# Mutations in a nanobody designed against a LAMTOR3 homolog

The target was ragulator complex protein LAMTOR3 homolog isoform X1 from Gordionus sp. m RMFG-2023, possibly a single domain of it. The binder was a nanobody (VHH) of 126 residues.

Target sequence: MELENILKSFVTNHKNLHAIIYHDKEGIIILKAFDQAITENIITIDFLNIFNLSTHQINKIGMGDIKKLLITLKNYQIIQFNKDKVILTAIISKNSNMGFFLNLDEELNELSSLLQSFV

Starting nanobody sequence: QVQLQESGGGLVAAGGSLRLSCAASGNISGVLIYGWYRQAPGKERELVASILGKGLTDYADSVKGRFTISRDNAKNTVYLAMASLKPEDTAVYYCAAAEPDGIKGYRILESDYGYWGQGTQVTVSS

The two are predicted to dock like this:
Amino acid sequence: MELENILKSFVTNHKNLHAIIYHDKEGIIILKAFDQAITENIITIDFLNIFNLSTHQINKIGMGDIKKLLITLKNYQIIQFNKDKVILTAIISKNSNMGFFLNLDEELNELSSLLQSFV
Amino acid sequence: QVQLQESGGGLVAAGGSLRLSCAASGNISGVLIYGWYRQAPGKERELVASILGKGLTDYADSVKGRFTISRDNAKNTVYLAMASLKPEDTAVYYCAAAEPDGIKGYRILESDYGYWGQGTQVTVSS
């Protein structure tokens, strides 16, 4: 069993979900899956590192850590979930209701917990 | 201290269906992955299907679309639903379980499974 195949199946089984990426806080990719609507070259370290940069700025106001970062772009919707040592990034269709995806990470909690031990 | 007991094996005609059960007991709260393996006579044991957590599944190419792994958390039981059975599916089927500490990489190997059942025979006749 390869853990990346689990993510590929996960993407295939969720309508309007185009990518799932596990990465560290600096944006180094651990596991990834994309459907055919997304090319790998648009997923960069700078893009994935948005969570860490945002957390750094939010920490300055002393109100705790970001749990979820929701980003609405021209062509995509993005959610980054704080899973402690790892970050889970989802790329979603522009036309989908982001509300359907707000708790997507809960379906992957056991995988998130396993990946903590590798980083 | 996880114990696994398979059941539901037997003789079935080609094209038929069968459902295997794996009852898990003991300190099962730490189990992360369940897998079904099979061993045909004269062959190495091979992974058939696996389930991580509540429903993250993977399948061998030879059974994809015909077999379904599932889990009933209330009964602590893992199932393998087998449909469109072929003579080449004839094997002893083993349930296996892995805890996070046994897993060493992003590819889950047979050696990462610390707990095994005793197996159940499936025989598919022509």
């Amino acid at each position: 069993m390869e853990l990346e195949n689990i993510l590929k199946s996960f993407v295939t089984n969720h309508k309007n979900l185009h990518a799932i990426i596990y990465h560290d806080k600096e944006g180094i990719i651990i596991l990834k899956a994309f459907d055919q609507a997304i090319t790998e070259n648009i997923i960069t370290i700078d893009f994935l590192n948005i969570f860490n940069l945002s957390t750094h700025q939010i920490n300055k106001i002393g109100m705790g850590d970001i749990k979820k970062l929701l980003i609405t772009l021209k062509n995509y919707q993005i959610i980054q979930f704080n899973k402690d040592k790892v970050i889970l990034t989802a790329i979603i269709s522009k036309n989908s209701n982001m509300g359907f995806f707000l708790n997507l990470d809960e379906e992957l909690n056991e995988l998130s917990s396993l990946l903590q031990s590798f980083v | 201290q996880v114990q696994l007991q398979e059941s539901g094996g037997g003789l079935v005609a080609a094209g038929g269906s069968l459902r295997l059960s794996c009852a898990a007991s003991g300190n099962i709260s730490g189990v992360l992955i369940y897998g079904w393996y099979r061993q045909a006579p004269g062959k190495e044991r091979e992974l058939v299907a696996s389930i991580l957590g509540k429903g993250l599944t993977d399948y061998a190419d030879s059974v994809k679309g015909r077999f379904t792994i599932s889990r009933d958390n209330a009964k602590n039981t893992v199932y393998l639903a087998m449909a469109s059975l072929k003579p080449e599916d004839t094997a002893v089927y083993y349930c296996a379980a892995a805890e996070p500490d046994g897993i060493k990489g992003y590819r889950i190997l047979e050696s990462d499974y610390g707990y095994w059942g005793q197996g159940t025979q499936v025989t598919v006749s022509s």

The site combined the target's N-terminal M1 and E2, the helix carrying L3 and I6, strand residues I30 and L31, and a C-terminal helix presenting L108, E110, L111, L114, L115 and F118. Numbering is sequential along each chain and follows no antibody scheme. All structures and effects on binding came from computation, and none was measured in an experiment. Each design was made from the best one so far, called the reference, and compared with it.

## CDR2 and CDR3 at the two ends of the target chain

The first design carried K54N in CDR2, where the lysine only grazed target E110. Computed binding went down sharply, and the starting nanobody remained the reference. The mutant could not be placed reliably on the target. Lysine may have offered a useful positive charge near the acidic target residues E107 and E110, which a short, neutral asparagine could not supply.

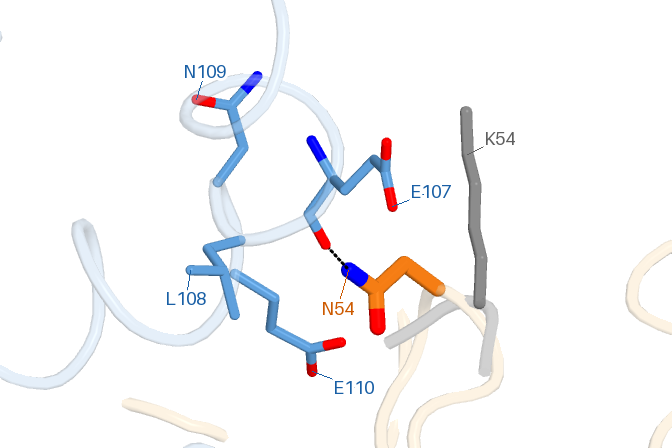
Binder mutation K54N with target E107, L108, N109 and E110, showing the old side chain in gray, the new one in orange and target residues in blue. The close-ups each come from a single predicted structure, whose polar contacts are dashed; the description keeps to bonds found in a majority of the models.

I108E changed a CDR3 isoleucine that lay against target M1 and L3 and shared a backbone-to-backbone hydrogen bond with M1. The design was a far poorer predicted binder and was dropped. No trustworthy model of the complex emerged. Pressing a carboxylate against methionine and leucine would probably cost it its surrounding water while offering no polar partner in return.

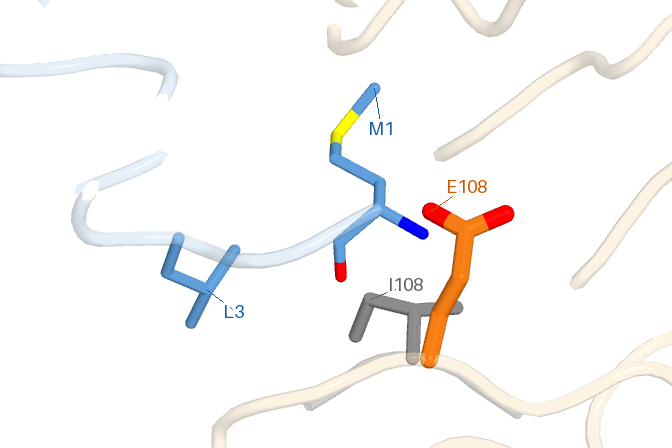
Binder mutation I108E with target M1 and L3.

I103L exchanged one branched hydrocarbon for another at a CDR3 position resting on target L114. It scored about level with the reference and was not kept. The leucine reached target L3 and F118 as well as L114. Elsewhere, binder L52 gained target M1 and L114 but lost I6, and other contacts also came and went, so gains and losses may have cancelled.

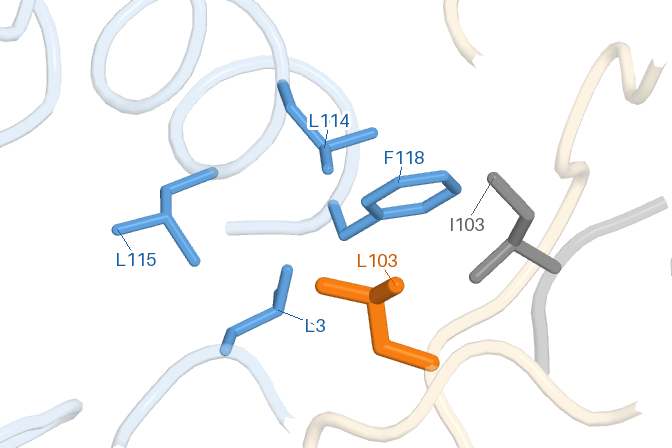
Binder mutation I103L with target L3, L114, L115 and F118, the old binder laid onto the new pose.

R107D reversed the charge of a CDR3 residue lying against target E2. Computed binding hardly moved, and the arginine stayed. The aspartate still touched E2, although this brought like charges together. Any repulsion was apparently tolerable, perhaps because water screened it.

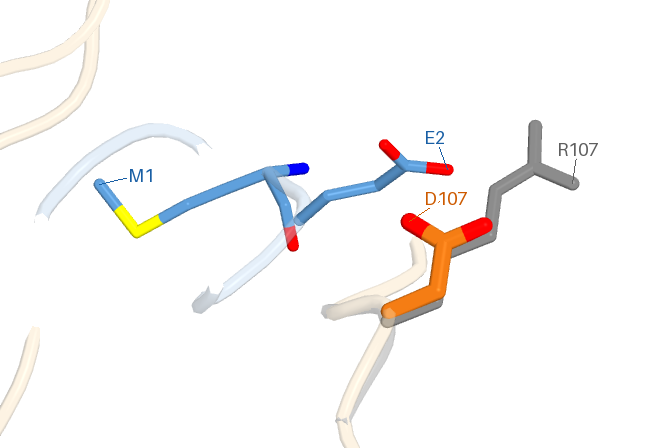
Binder mutation R107D with target M1 and E2.

T57H+K104D altered two loops at once. Binder T57 in CDR2 had brushed target I6 and S9, and K104 in CDR3 had marginal contact with target F118. The pair was predicted to weaken binding greatly and was discarded. With no dependable pose and no separate test of either mutation, the cause stayed open: a bulkier ring in CDR2 or a charge reversal in CDR3 could have been responsible.

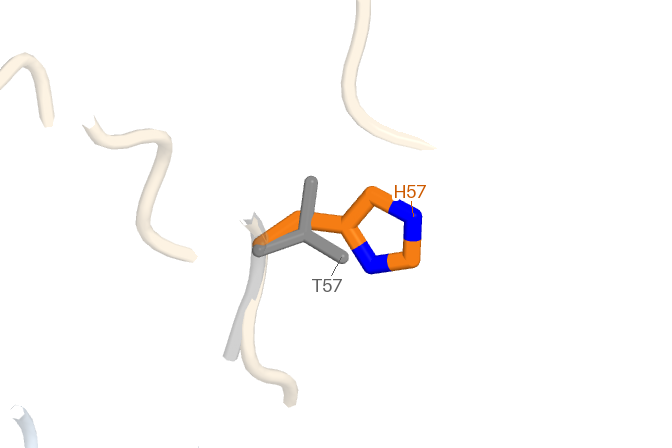
Binder mutation T57H, with no target residue close enough to be drawn.

## Loop positions along the target's C-terminal helix

G53Y put an aromatic ring on a CDR2 glycine that just reached target E110. The design scored far below the reference, which stayed unchanged. Its position on the target was too uncertain for contacts to be read. Glycine fits tight spaces and adopts backbone angles that other residues resist, and either property may have mattered here.

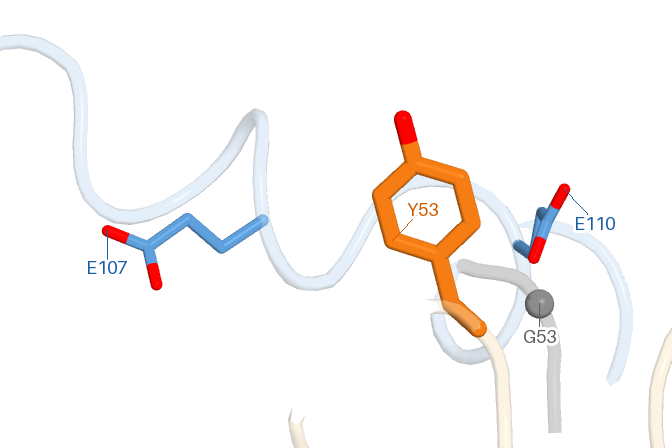
Binder mutation G53Y with target E107 and E110.

G55T+P100R replaced a CDR2 glycine with no lasting target contact and a CDR3 proline that skimmed target L114. This design was expected to be a stronger binder and became the reference. The new contacts were faint: binder T55 with target E107, and binder R100 with target S113 and L114. Added positive charge may have suited this glutamate-bearing helix, or the loops may have settled differently, but neither mutation could be credited alone.

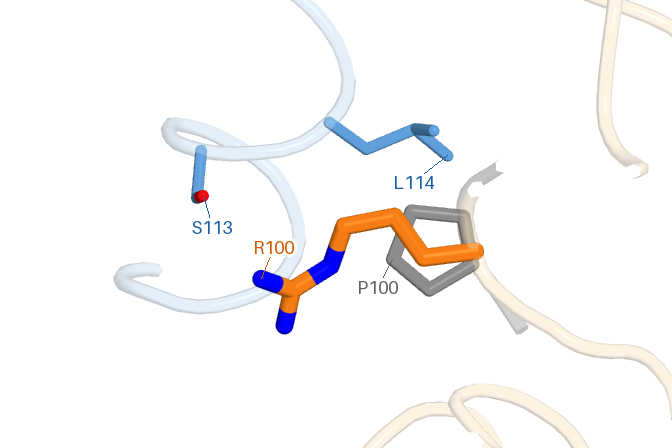
Binder mutation P100R with target S113 and L114.

## CDR3 beside target E2, L114 and F118

R107Y replaced an arginine that, in the new reference, both leaned on target E2 and formed a salt bridge with it. Predicted binding was essentially unchanged, so the mutation was not adopted. Tyrosine kept the contact with E2 without the charge pairing, which suggested that the salt bridge contributed little in this background.

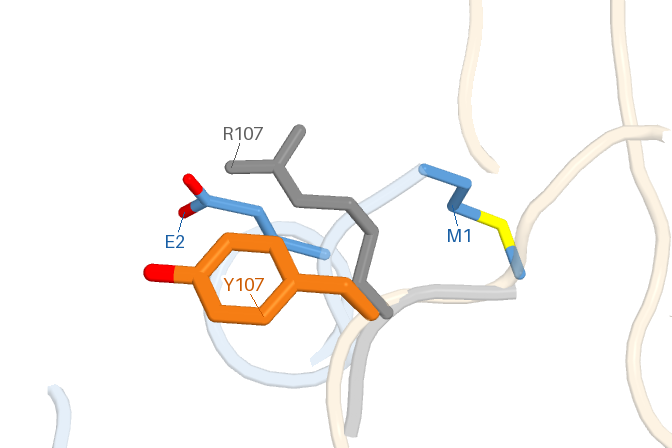
Binder mutation R107Y with target M1 and E2.

I103L was then made on the reference carrying G55T+P100R, where the isoleucine still sat against target L114. The design was a poorer predicted binder and was set aside. This time leucine held L114 without extending to target L3 or F118. Binder K54 gained a backbone hydrogen bond to target E110, while framework L47 lost target M1. Without its earlier extra contacts, leucine may have had nothing to offset a less suitable shape.

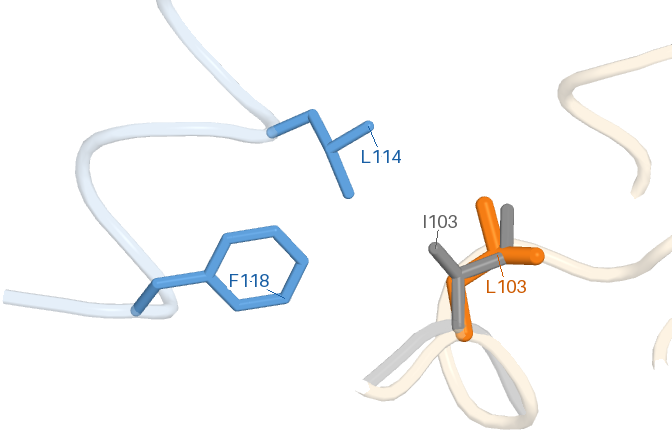
Binder mutation I103L with target L114 and F118.

G105E added an acidic side chain to a CDR3 glycine that lightly touched target L3 and F118. Computed binding went down, and the reference stood. The glutamate retained only a glancing contact with F118. A long, charged side chain was probably a poor match for this hydrophobic patch.

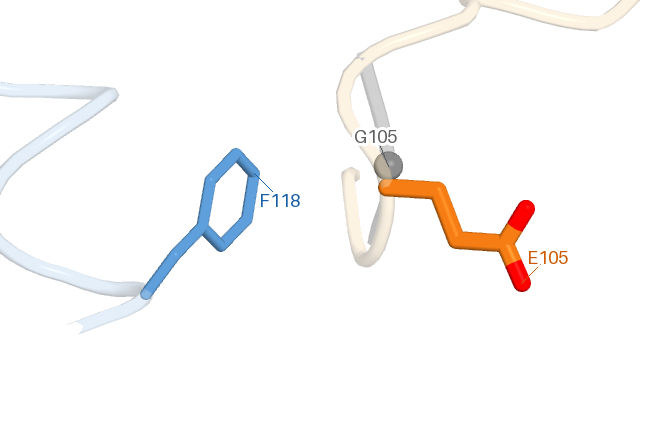
Binder mutation G105E with target F118.

## Contacts around target M1 and the neighboring helix

S50R+R100Y changed a CDR2 serine nestled against target M1 and the CDR3 arginine that grazed target S113 and L114. The design was expected to be a much weaker binder and was not pursued. No reliable binding arrangement was found. Arginine may have been too large and too charged for the space beside M1, though the tyrosine at binder position 100 could also have caused the loss.

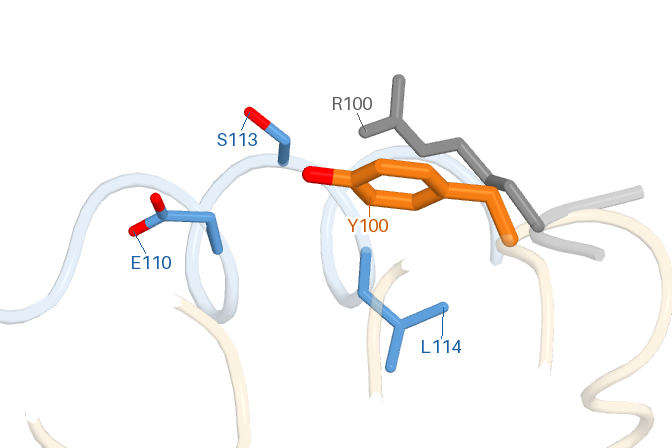
Binder mutation R100Y with target E110, S113 and L114.

L32N+I33V modified CDR1, where L32 had contacted target E110 and L114 and I33 had contacted target M1. It scored about the same as the reference and was not carried forward. Binder N32 only brushed L114, and V33 had no consistent partner. Meanwhile binder L52 picked up target M1 and L114 while losing E110, and binder K54 gained a backbone hydrogen bond to E110. CDR2 may thus have made up for what CDR1 gave away.

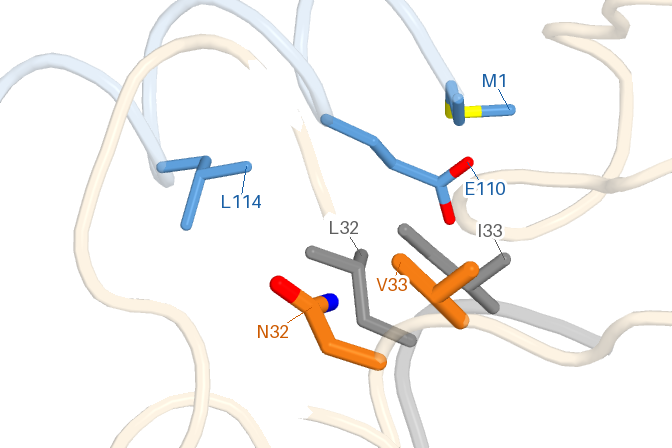
Binder mutations L32N+I33V with target M1, E110 and L114.

G53R placed a long, basic side chain on the CDR2 glycine that bordered target E110. It was predicted to weaken binding severely, and glycine was retained. The complex could not be modelled with confidence. Nearby target glutamates might have seemed good partners for arginine, but it fared as tyrosine had, pointing to a limit on space or backbone shape. Small replacements were not tested.

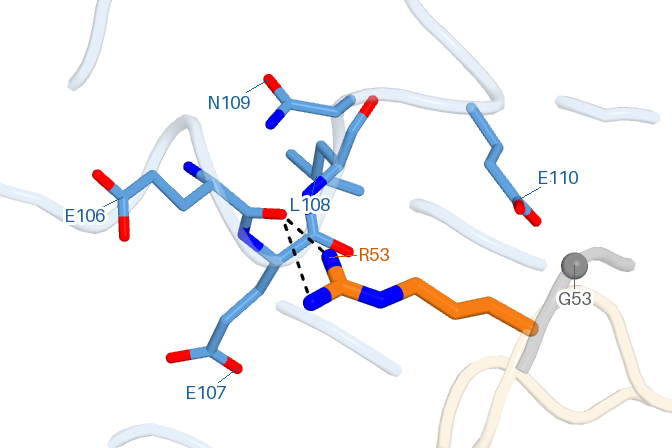
Binder mutation G53R with target E106, E107, L108, N109 and E110.

T55L+I108V replaced the threonine that skimmed target E107 and shortened the isoleucine that held target M1 and L3. Computed binding stayed about where it was, and neither mutation was kept. Binder L55 made no persistent contact, whereas V108 preserved the hydrophobic contacts and the backbone hydrogen bond with M1. Set beside I108E, this suggested that nonpolar character mattered more than exact length at binder position 108, although valine was never tested alone.

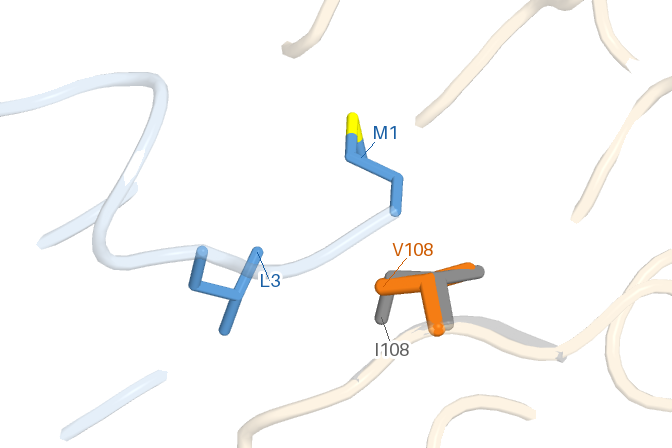
Binder mutation I108V with target M1 and L3.

## CDR3 and CDR1 near target F118, L114 and E2

G105S gave a small polar side chain to the glycine in light contact with target L3 and F118. The design scored above the reference and replaced it. The serine itself only grazed F118, and the larger changes lay elsewhere. Binder D58 gained hydrogen bonds to target N5 and the backbone of E2, and binder L52 reached target M1. Binder Y106 lost its backbone hydrogen bond with target L3 and its contact with L31, while binder R107 left E2. Serine may have shifted the loop favorably without the bulk and charge of glutamate.

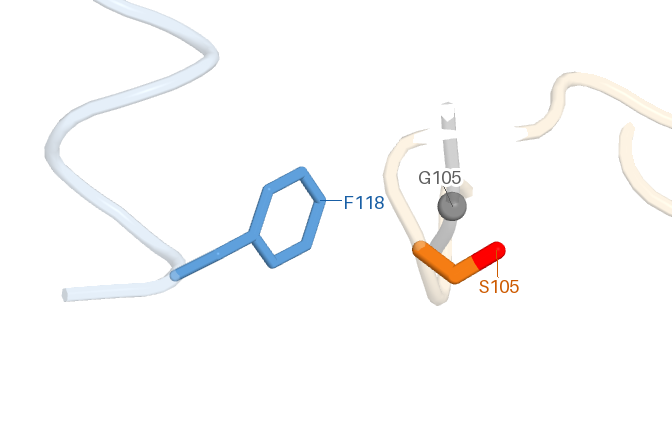
Binder mutation G105S with target F118.

L32V shortened a CDR1 leucine that, in this reference, rested on target L114. Computed binding went up, and the design became the reference. Valine had no stable contact with the target, but binder L52 now met target L114, binder I103 met target F118, and binder K54 made a backbone hydrogen bond to target E110. The smaller residue may have let the other loops seat better. Similar CDR2 contacts had appeared with L32N+I33V without a net gain, so they were probably not the whole explanation.

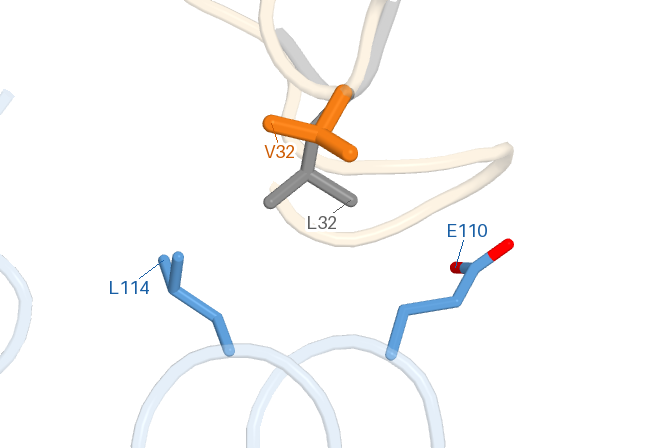
Binder mutation L32V with target E110 and L114.

R107Y was made again, now alongside G105S and L32V, in a reference whose arginine had no sustained target contact. The design was a far poorer predicted binder, and the arginine was retained. Tyrosine lay against target E2, and neighboring binder Y106 gained target L31 and L115. These added contacts did not explain the drop. The same mutation had been neutral earlier, so its effect appeared to depend on the surrounding sequence.

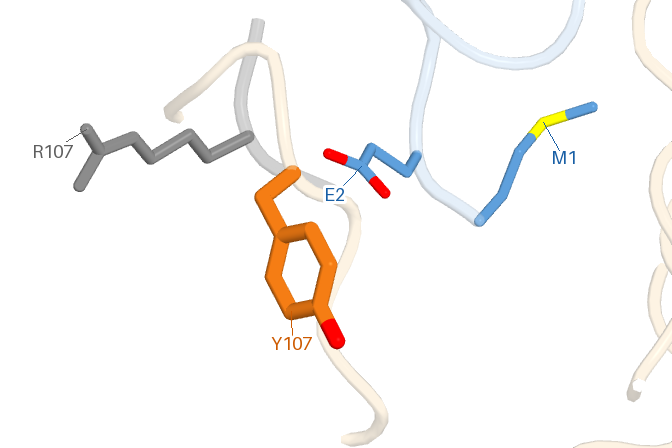
Binder mutation R107Y with target M1 and E2.

## What the predictions favored at this site

The best design carried L32V+G55T+P100R+G105S. It was expected to be a far stronger binder than the starting nanobody, and its interface was modelled with confidence.

Final nanobody sequence: QVQLQESGGGLVAAGGSLRLSCAASGNISGVVIYGWYRQAPGKERELVASILGKTLTDYADSVKGRFTISRDNAKNTVYLAMASLKPEDTAVYYCAAAERDGIKSYRILESDYGYWGQGTQVTVSS

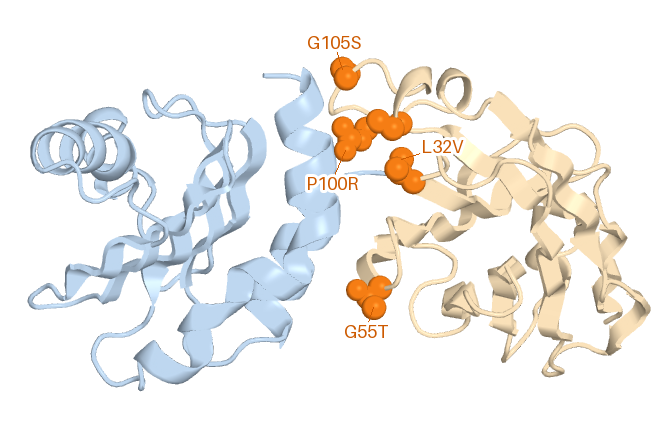
The whole final complex, with the target in pale blue, the binder in pale orange and the side chains that differ from the start as orange spheres.

The predictions favored a largely hydrophobic surface spanning the target's N terminus and C-terminal helix. Binder I33, S50, L52, D58 and I108 surrounded target M1, with I108 also covering target L3. Binder L52 lay across target E110, L111 and L114, and binder L56 met target I6, L108 and L111. Binder I103 and Y106 supplied aliphatic and aromatic contact with target F118. Hydrogen bonds completed the interface, from binder D58 to target N5 and the E2 backbone, from binder R100 to target S113, and through a backbone bond between binder K54 and target E110.

On the binder, the favored choices were a branched nonpolar residue at 108, isoleucine at 103, glycine at 53 and lysine at 54, with threonine at 55 and arginine at 100 supported only as a pair. Valine at 32 and serine at 105 improved computed binding with little or no contact of their own, apparently by changing how other residues met the target.

The predictions argued against bulk at binder position 53, asparagine at 54, glutamate at 105 or 108, and the combinations T57H+K104D and S50R+R100Y. I103L and R107Y were neutral in one reference and unfavorable in a later one, so a tolerated mutation needed checking again whenever the rest of the binder changed.